# Side-chain substitutions in a nanobody against a YtxH domain-containing protein

A helical surface crowded with charged side chains poses a chemical problem: a binder must replace the water around those charges with suitable partners while also fitting the uncharged patches between them. The site examined here belongs to a YtxH domain-containing protein from a Blastocatellia bacterium, and the binder was a 117-residue nanobody. All structures and binding effects were computed rather than measured, and could be mistaken.

Target sequence (possibly a single domain): MCAALTDVTAIDLLKFVSGGLVGSFIGSYLAHRFTLHRDRDGRLRNFRGFLEEWRAIVEQTNTDDIPTQYFEHVRSFRREAERVRGDFRDRSEFSRLVIAIGHMTPEAIRAPGKPSRDILAESIDSFLQFVRNA

Starting nanobody: DVQLVESGGGVVQPGGSLRLSCVASGYDSDLRPKGWYRQAPGKEREKVAHIYSSGSTSYADSAKGRFTISRDESKNTVYLQMNSLRPEDTAAYYCRALDLRALEFYWGQGTLVTVSS

Numbering runs sequentially along each chain, without an antibody scheme. In each round, substitutions were made in the parent sequence, meaning the best design up to that point.

## Round 1: Y52R/T57I

Both substitutions lay in CDR2. Binder Tyr52 packed against target Arg55, Asp118, Ala121 and Glu122 and hydrogen-bonded to Asp118, whereas binder Thr57 only grazed target Glu59. With Y52R/T57I in place, the binder was predicted to underperform the parent sequence by a wide margin. No reliable pose emerged. Arginine might have paired with the acids, but losing the ring's broad contact plausibly cost more, although T57I could have contributed.

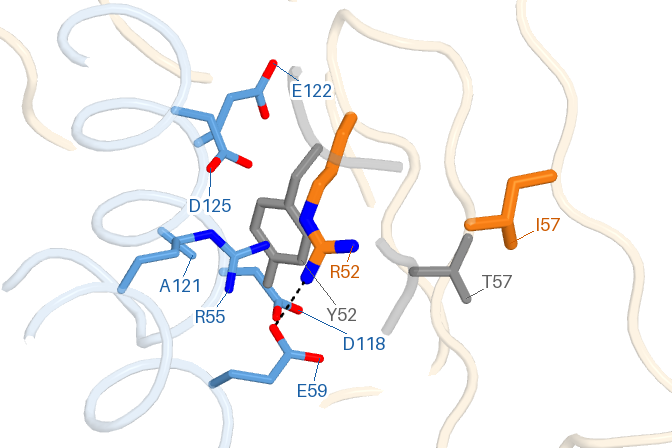
Y52R/T57I near target Arg55, Glu59, Asp118 and Glu122, with old side chains in gray, new ones in orange and target residues in blue. The close-ups each come from a single predicted structure, whose polar contacts are dashed; the text counts only contacts that most of the models share.

## Round 2: S56R

Binder Ser56, in CDR2, hydrogen-bonded to target Arg55. Relative to the parent sequence, S56R was predicted to bind about equally well. The arginine formed a salt bridge with target Glu59 and packed against Glu59 and Gln60, while binder Tyr52 gained contact with Glu59 and lost it with Glu122. The gains and losses apparently cancelled, and the substitution was not kept.

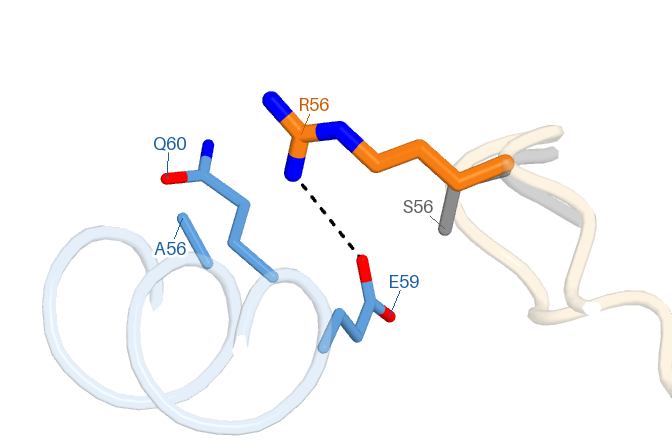
S56R near target Ala56, Glu59 and Gln60, with the old binder laid onto the new pose.

## Round 3: D28T/S29F

Binder Asp28 and Ser29, in CDR1, made no persistent contact with the target. Engineered into the parent sequence, D28T/S29F left predicted binding essentially unchanged. Neither new residue engaged the target, which probably explains the indifference, and the pair was not retained.

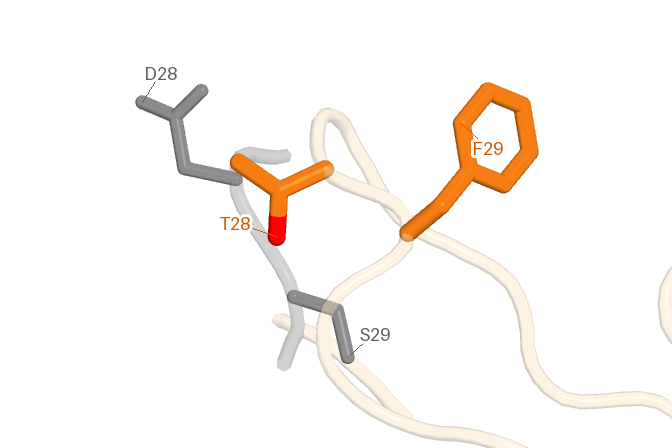
D28T/S29F, with no target residue close enough to be drawn.

## Round 4: S56Y/L100R

These substitutions replaced binder Ser56, the partner of target Arg55, and CDR3 Leu100, whose backbone hydrogen-bonded to target Arg96. Following S56Y/L100R, the complex was predicted to be less stable. The variant could not be placed with confidence. A positive charge near target Arg96 may have been repelled, or the rigid tyrosine may have fitted poorly where a flexible arginine had been tolerated.

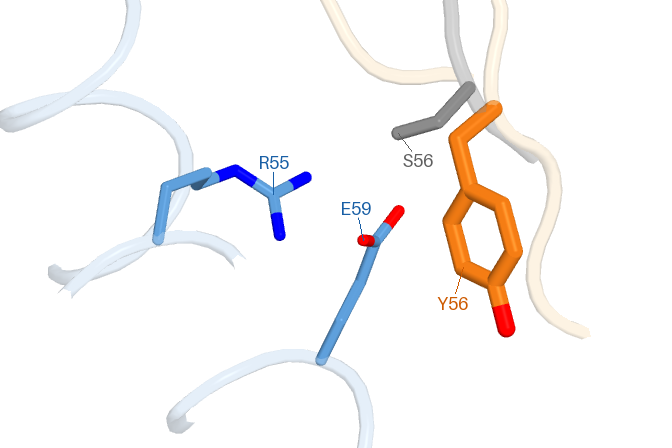
S56Y near target Arg55 and Glu59.

## Round 5: S53Y

Binder Ser53, in CDR2, hydrogen-bonded to target Glu122 through both backbone and side chain, and lay against Asp125. Given S53Y, the variant was expected to fall far short of the parent sequence in binding the target. Its pose was uncertain. A large, rigid ring was probably hard to accommodate where the loop ran so close to the helix.

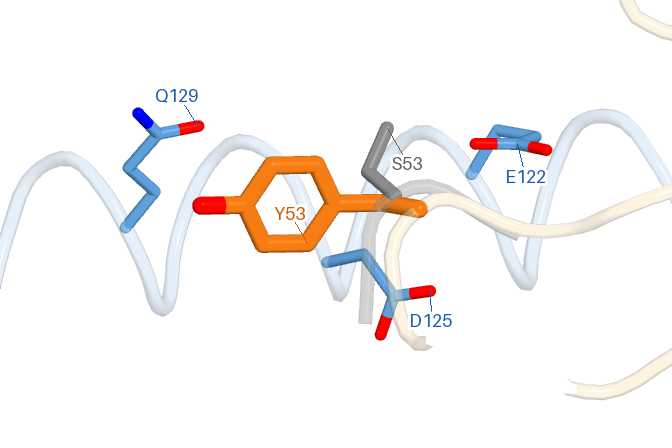
S53Y near target Glu122, Asp125 and Gln129.

## Round 6: S54P/S56A

In CDR2, binder Ser54 made backbone and side-chain hydrogen bonds to target Asp125, and Ser56 bonded to target Arg55. With S54P/S56A in place, the binder performed far below the parent sequence in the prediction. No dependable complex was obtained. Proline lacks an amide hydrogen and constrains the backbone, while alanine lacks a hydroxyl, so either could have loosened the loop's attachment.

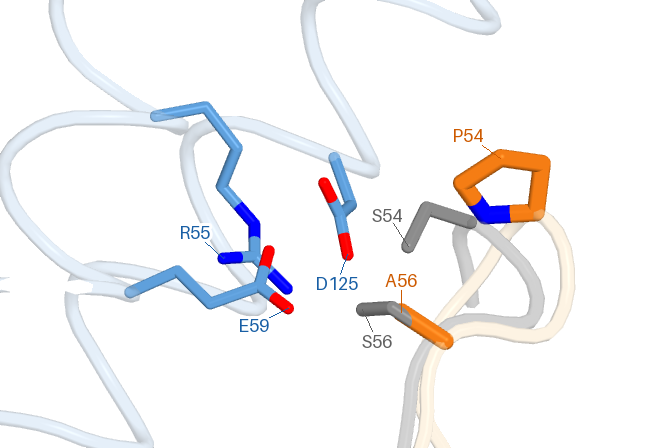
S54P/S56A near target Arg55, Glu59 and Asp125, with the variant laid onto the earlier design's pose.

## Round 7: L98T

Binder Leu98, in CDR3, packed against target Glu122. Relative to the parent sequence, L98T was predicted to bind much worse. The model did not settle on a pose. Glutamate has a nonpolar stem beneath its charge, and the shorter, more polar threonine probably covered it less well.

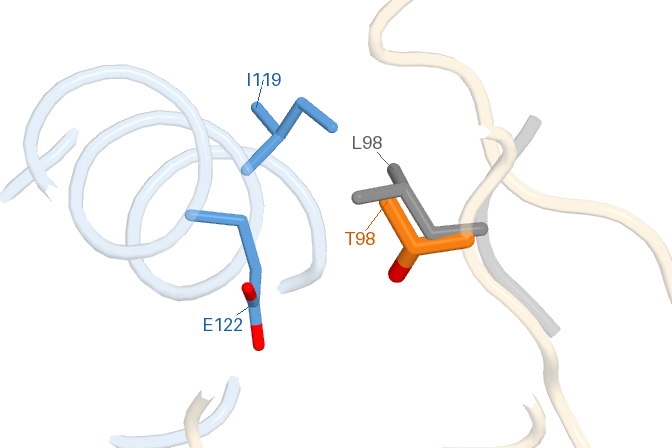
L98T near target Ile119 and Glu122.

## Round 8: L98Q

The same binder leucine, resting on target Glu122, was next exchanged for glutamine. Engineered into the parent sequence, L98Q greatly loosened predicted binding. Again the pose was unresolved. Because glutamine has ample reach, the two single substitutions together suggested that this position needed leucine's nonpolar character or shape, and that length alone was insufficient.

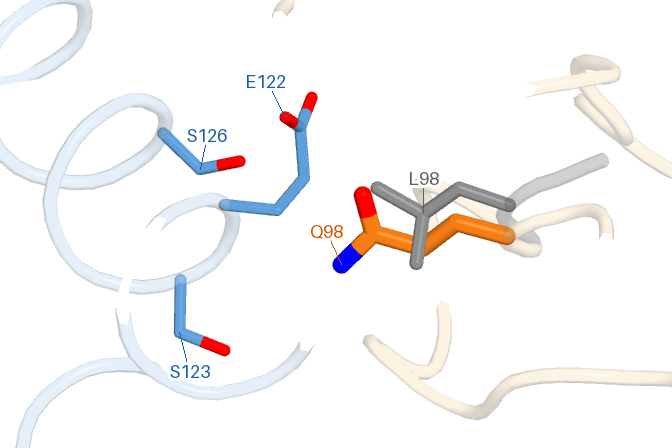
L98Q near target Glu122, Ser123 and Ser126.

## Round 9: S54L

Binder Ser54, with its hydrogen bonds to target Asp125, was now replaced on its own. Following S54L, the modelled complex was more stable. Leucine gave up those bonds but packed against target Asp125, Leu128 and Gln129. Burying nonpolar surface along the next helical turn probably outweighed polar bonds that water could also supply. This variant became the parent sequence.

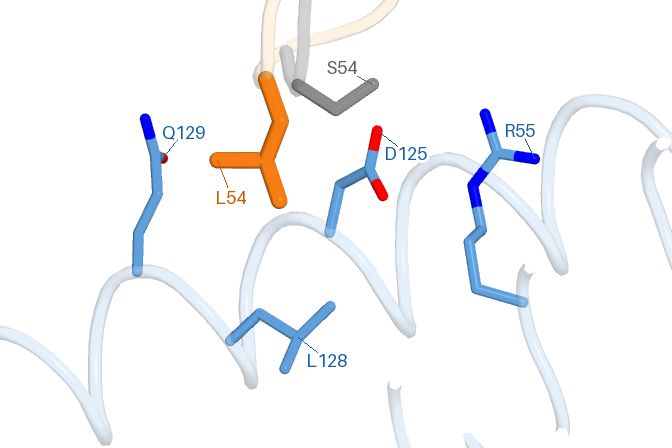
S54L near target Asp125, Leu128 and Gln129.

## Round 10: L54T/L98H

Binder Leu54 covered target Asp125, Leu128 and Gln129, and binder Leu98 lay on Glu122. Given L54T/L98H, the variant was expected to bind far less well than the parent sequence. It had no trustworthy pose. Both substitutions exchanged leucine for something more polar, and the earlier sensitivity of position 98 suggested that histidine alone might have sufficed to cause the loss.

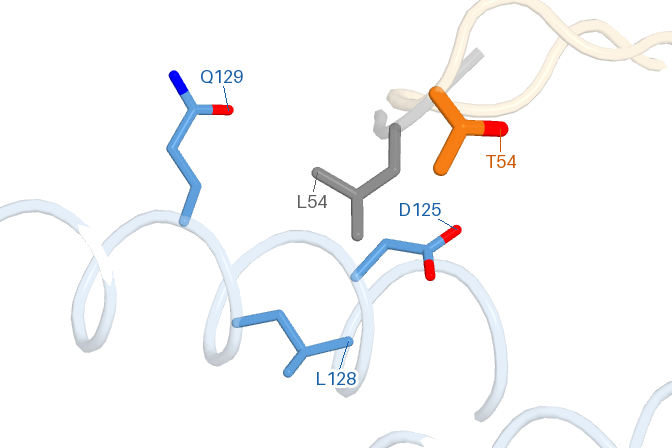
L54T near target Asp125, Leu128 and Gln129.

## Round 11: L98R/L103Y

Two CDR3 leucines were replaced: Leu98, against target Glu122, and Leu103, against target Ala100 and Ser123. With L98R/L103Y in place, the binder was predicted to lag far behind the parent sequence. No convincing placement was found. Any attraction between arginine and Glu122 apparently failed to compensate, consistent with a need for nonpolar packing at position 98. The tyrosine's share remained unknown.

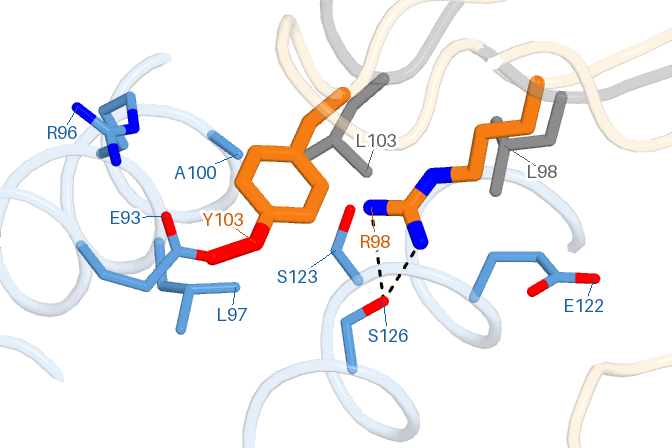
L98R/L103Y near target Arg96, Ala100, Glu122 and Ser123.

## Round 12: S53G/L54D

Binder Ser53 hydrogen-bonded to target Glu122, and Leu54 packed on target Asp125, Leu128 and Gln129. Relative to the parent sequence, S53G/L54D was expected to bind far more weakly. The binding geometry was indeterminate. Aspartate would have brought a like charge toward Asp125, while glycine removed a hydroxyl and may have made the loop too flexible.

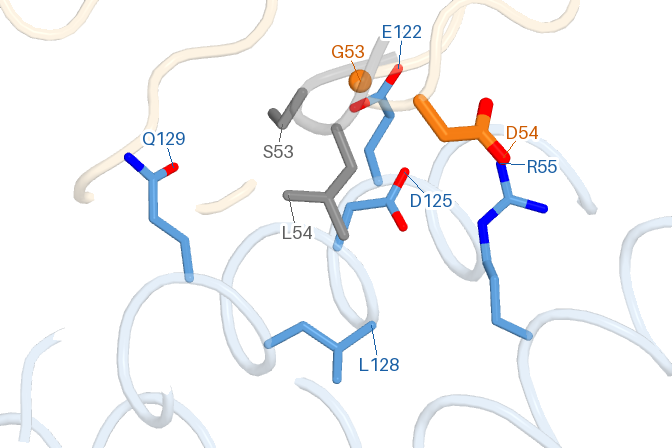
S53G/L54D near target Glu122, Asp125, Leu128 and Gln129.

## Round 13: L54M/L103F

Binder Leu54 contacted target Asp125, Leu128 and Gln129, while Leu103 contacted target Ala100 and Ser123. Engineered into the parent sequence, L54M/L103F tightened predicted binding. Methionine kept the same packing partners and added a backbone hydrogen bond to Asp125, and phenylalanine extended its contacts to target Leu97 and Ser126. Binder Ser53 gained backbone bonds to Asp125 and Gln129, although binder His50 stopped packing on Glu122. Fuller coverage between two target helices and a better-seated CDR2 could both have helped. The pair was carried forward.

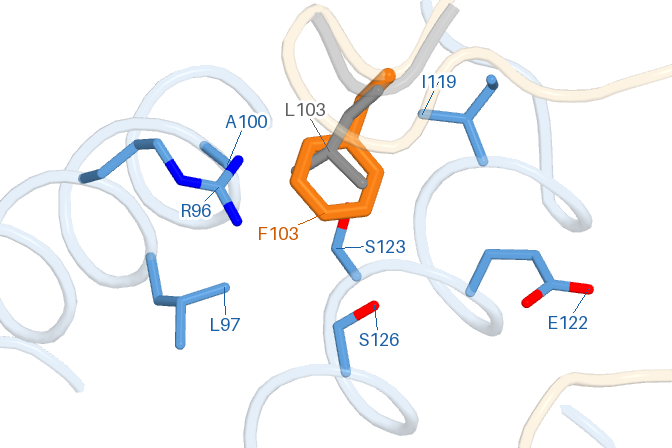
L103F near target Leu97, Ala100, Ser123 and Ser126.

## Round 14: H50K/F105Y

Binder His50, in CDR2, hydrogen-bonded to target Glu122, and CDR3 Phe105 packed on target Asp118 and Ile119. Following H50K/F105Y, the complex was computed to be much less stable. The pose shifted: Lys50 formed a salt bridge with Asp118, and Tyr105 hydrogen-bonded to the same aspartate and touched target Pro115 instead of Ile119. Binder Arg32 paired with Glu122, but the salt bridges from binder Lys34 to Glu122 and Lys47 to Asp118 disappeared. The new polar contacts seemed to displace a better arrangement.

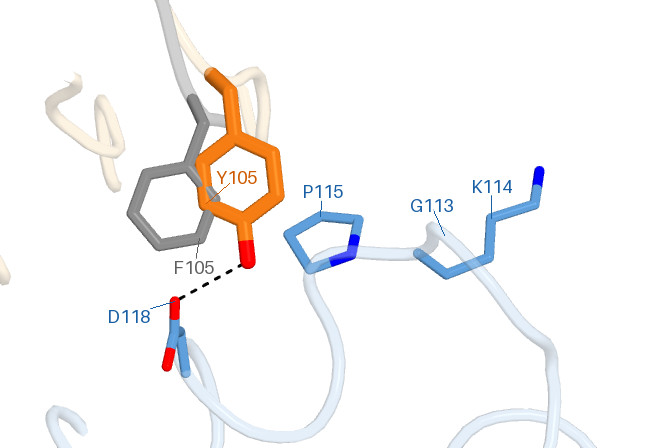
F105Y near target Pro115 and Asp118, with the old binder laid onto the new pose.

## Round 15: S53L/M54L

Binder Ser53 made backbone bonds to target Glu122, Asp125 and Gln129, a side-chain bond to Glu122, and a packing contact with Asp125. Binder Met54 bonded to Asp125 through its backbone and covered Asp125, Leu128 and Gln129. Given S53L/M54L, the variant was expected to surpass the parent sequence in binding the target. Leu53 kept only the backbone bond to Glu122 but packed on Asp125 and Ser126, while Leu54 kept methionine's contacts except Gln129. Leucine at position 53 may have added nonpolar coverage without tyrosine's rigid bulk, though its effect was not isolated. Both substitutions entered the parent sequence.

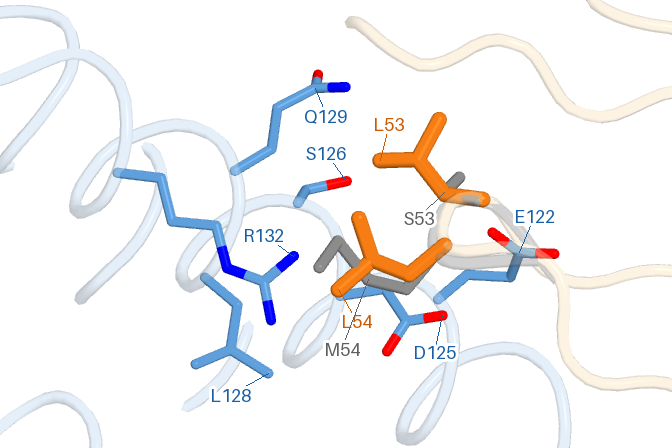
S53L/M54L near target Glu122, Asp125, Ser126 and Leu128.

## Round 16: L54G/F103Q

Binder Leu54 packed on target Asp125 and Leu128, with a backbone bond to Asp125, and Phe103 spanned target Leu97, Ala100, Ser123 and Ser126. With L54G/F103Q in place, predicted binding dropped far below that of the parent sequence. Glycine retained only the backbone bond. Glutamine bonded to the backbone of Ala100 and touched target Ile119, but lost the ring's packing contacts. Hydrogen bonds apparently could not make up for nonpolar surface removed at both positions.

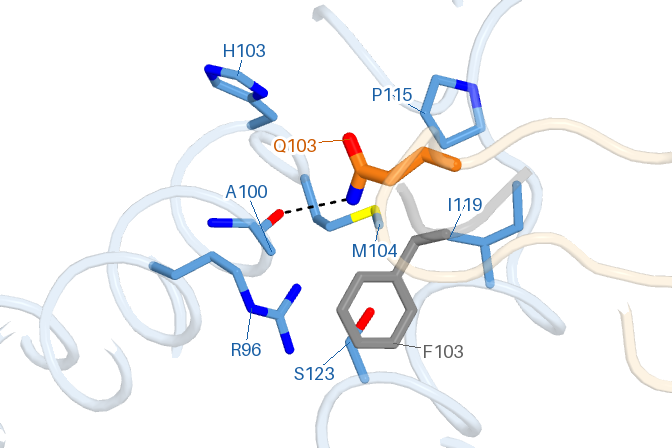
F103Q near target Arg96, Ala100, Ile119 and Ser123.

## Round 17: Y52L/L54V

Binder Tyr52 hydrogen-bonded to target Asp118 and packed on Asp118, Ala121 and Glu122, while Leu54 lay against Asp125 and Leu128. Relative to the parent sequence, Y52L/L54V was predicted to bind much more poorly. No well-defined pose resulted. Both replacements were hydrophobic, so shape and polar pairing probably mattered too: leucine lacked tyrosine's ring and hydroxyl, and valine lacked leucine's reach.

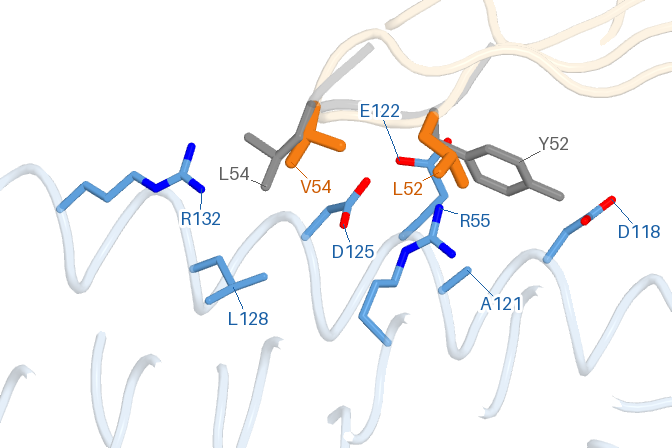
Y52L/L54V near target Asp118, Glu122, Asp125 and Leu128, with the variant laid onto the earlier design's pose.

## Round 18: H50N

Binder His50 packed on target Asp118 and hydrogen-bonded to Glu122. Engineered into the parent sequence, H50N loosened predicted binding. Asparagine made only glancing contact with either acid, suggesting that it was too short to span them as the imidazole had. Histidine was retained.

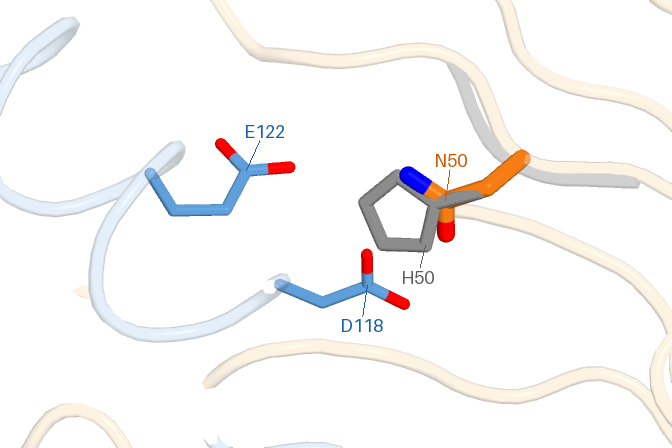
H50N near target Asp118 and Glu122.

## The resulting design

The best design came from round 15 and differed from the start by S53L/S54L/L103F. It was predicted to bind far better than the starting nanobody, with a confidently modelled interface.

Final nanobody: DVQLVESGGGVVQPGGSLRLSCVASGYDSDLRPKGWYRQAPGKEREKVAHIYLLGSTSYADSAKGRFTISRDESKNTVYLQMNSLRPEDTAAYYCRALDLRAFEFYWGQGTLVTVSS

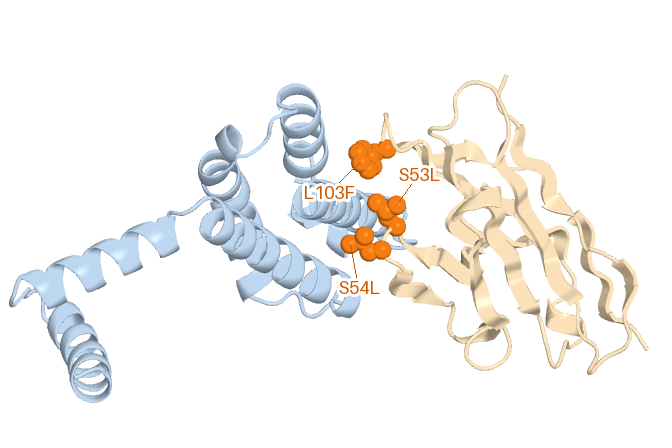
The final complex, with the target in pale blue, the binder in pale orange and the side chains that differ from the start as orange spheres.

## What the predictions favor at this site

The predictions favored a polar core around target Asp118 and Glu122, flanked by nonpolar packing. In that core, binder Lys34 paired with Glu122, binder Lys47 and Arg96 paired with Asp118, and His50 and Tyr52 each touched both acids. Leu98 covered Glu122, and Phe105 covered Asp118 and Ile119. The evidence for keeping Leu98 and His50 came from single substitutions, whereas Tyr52 and Phe105 were changed only in pairs, and the salt-bridging residues were never varied.

On the flanks, the models favored leucine at binder position 53, leucine or methionine at 54 to reach target Leu128, and phenylalanine at 103 against target Leu97, Ala100, Ser123 and Ser126. Only Leu54 was shown to help on its own. Binder residues 100 and 101 held target Arg96 through their backbones, position 56 accepted serine or arginine, and changes at 28 and 29 made little difference.

The predictions argued against polar or charged residues at 98, tyrosine at 53 and asparagine at 50. More tentatively, they disfavored proline, acidic or small replacements for Leu54, glutamine at 103, and further positive charges aimed at the central acids at the expense of existing contacts.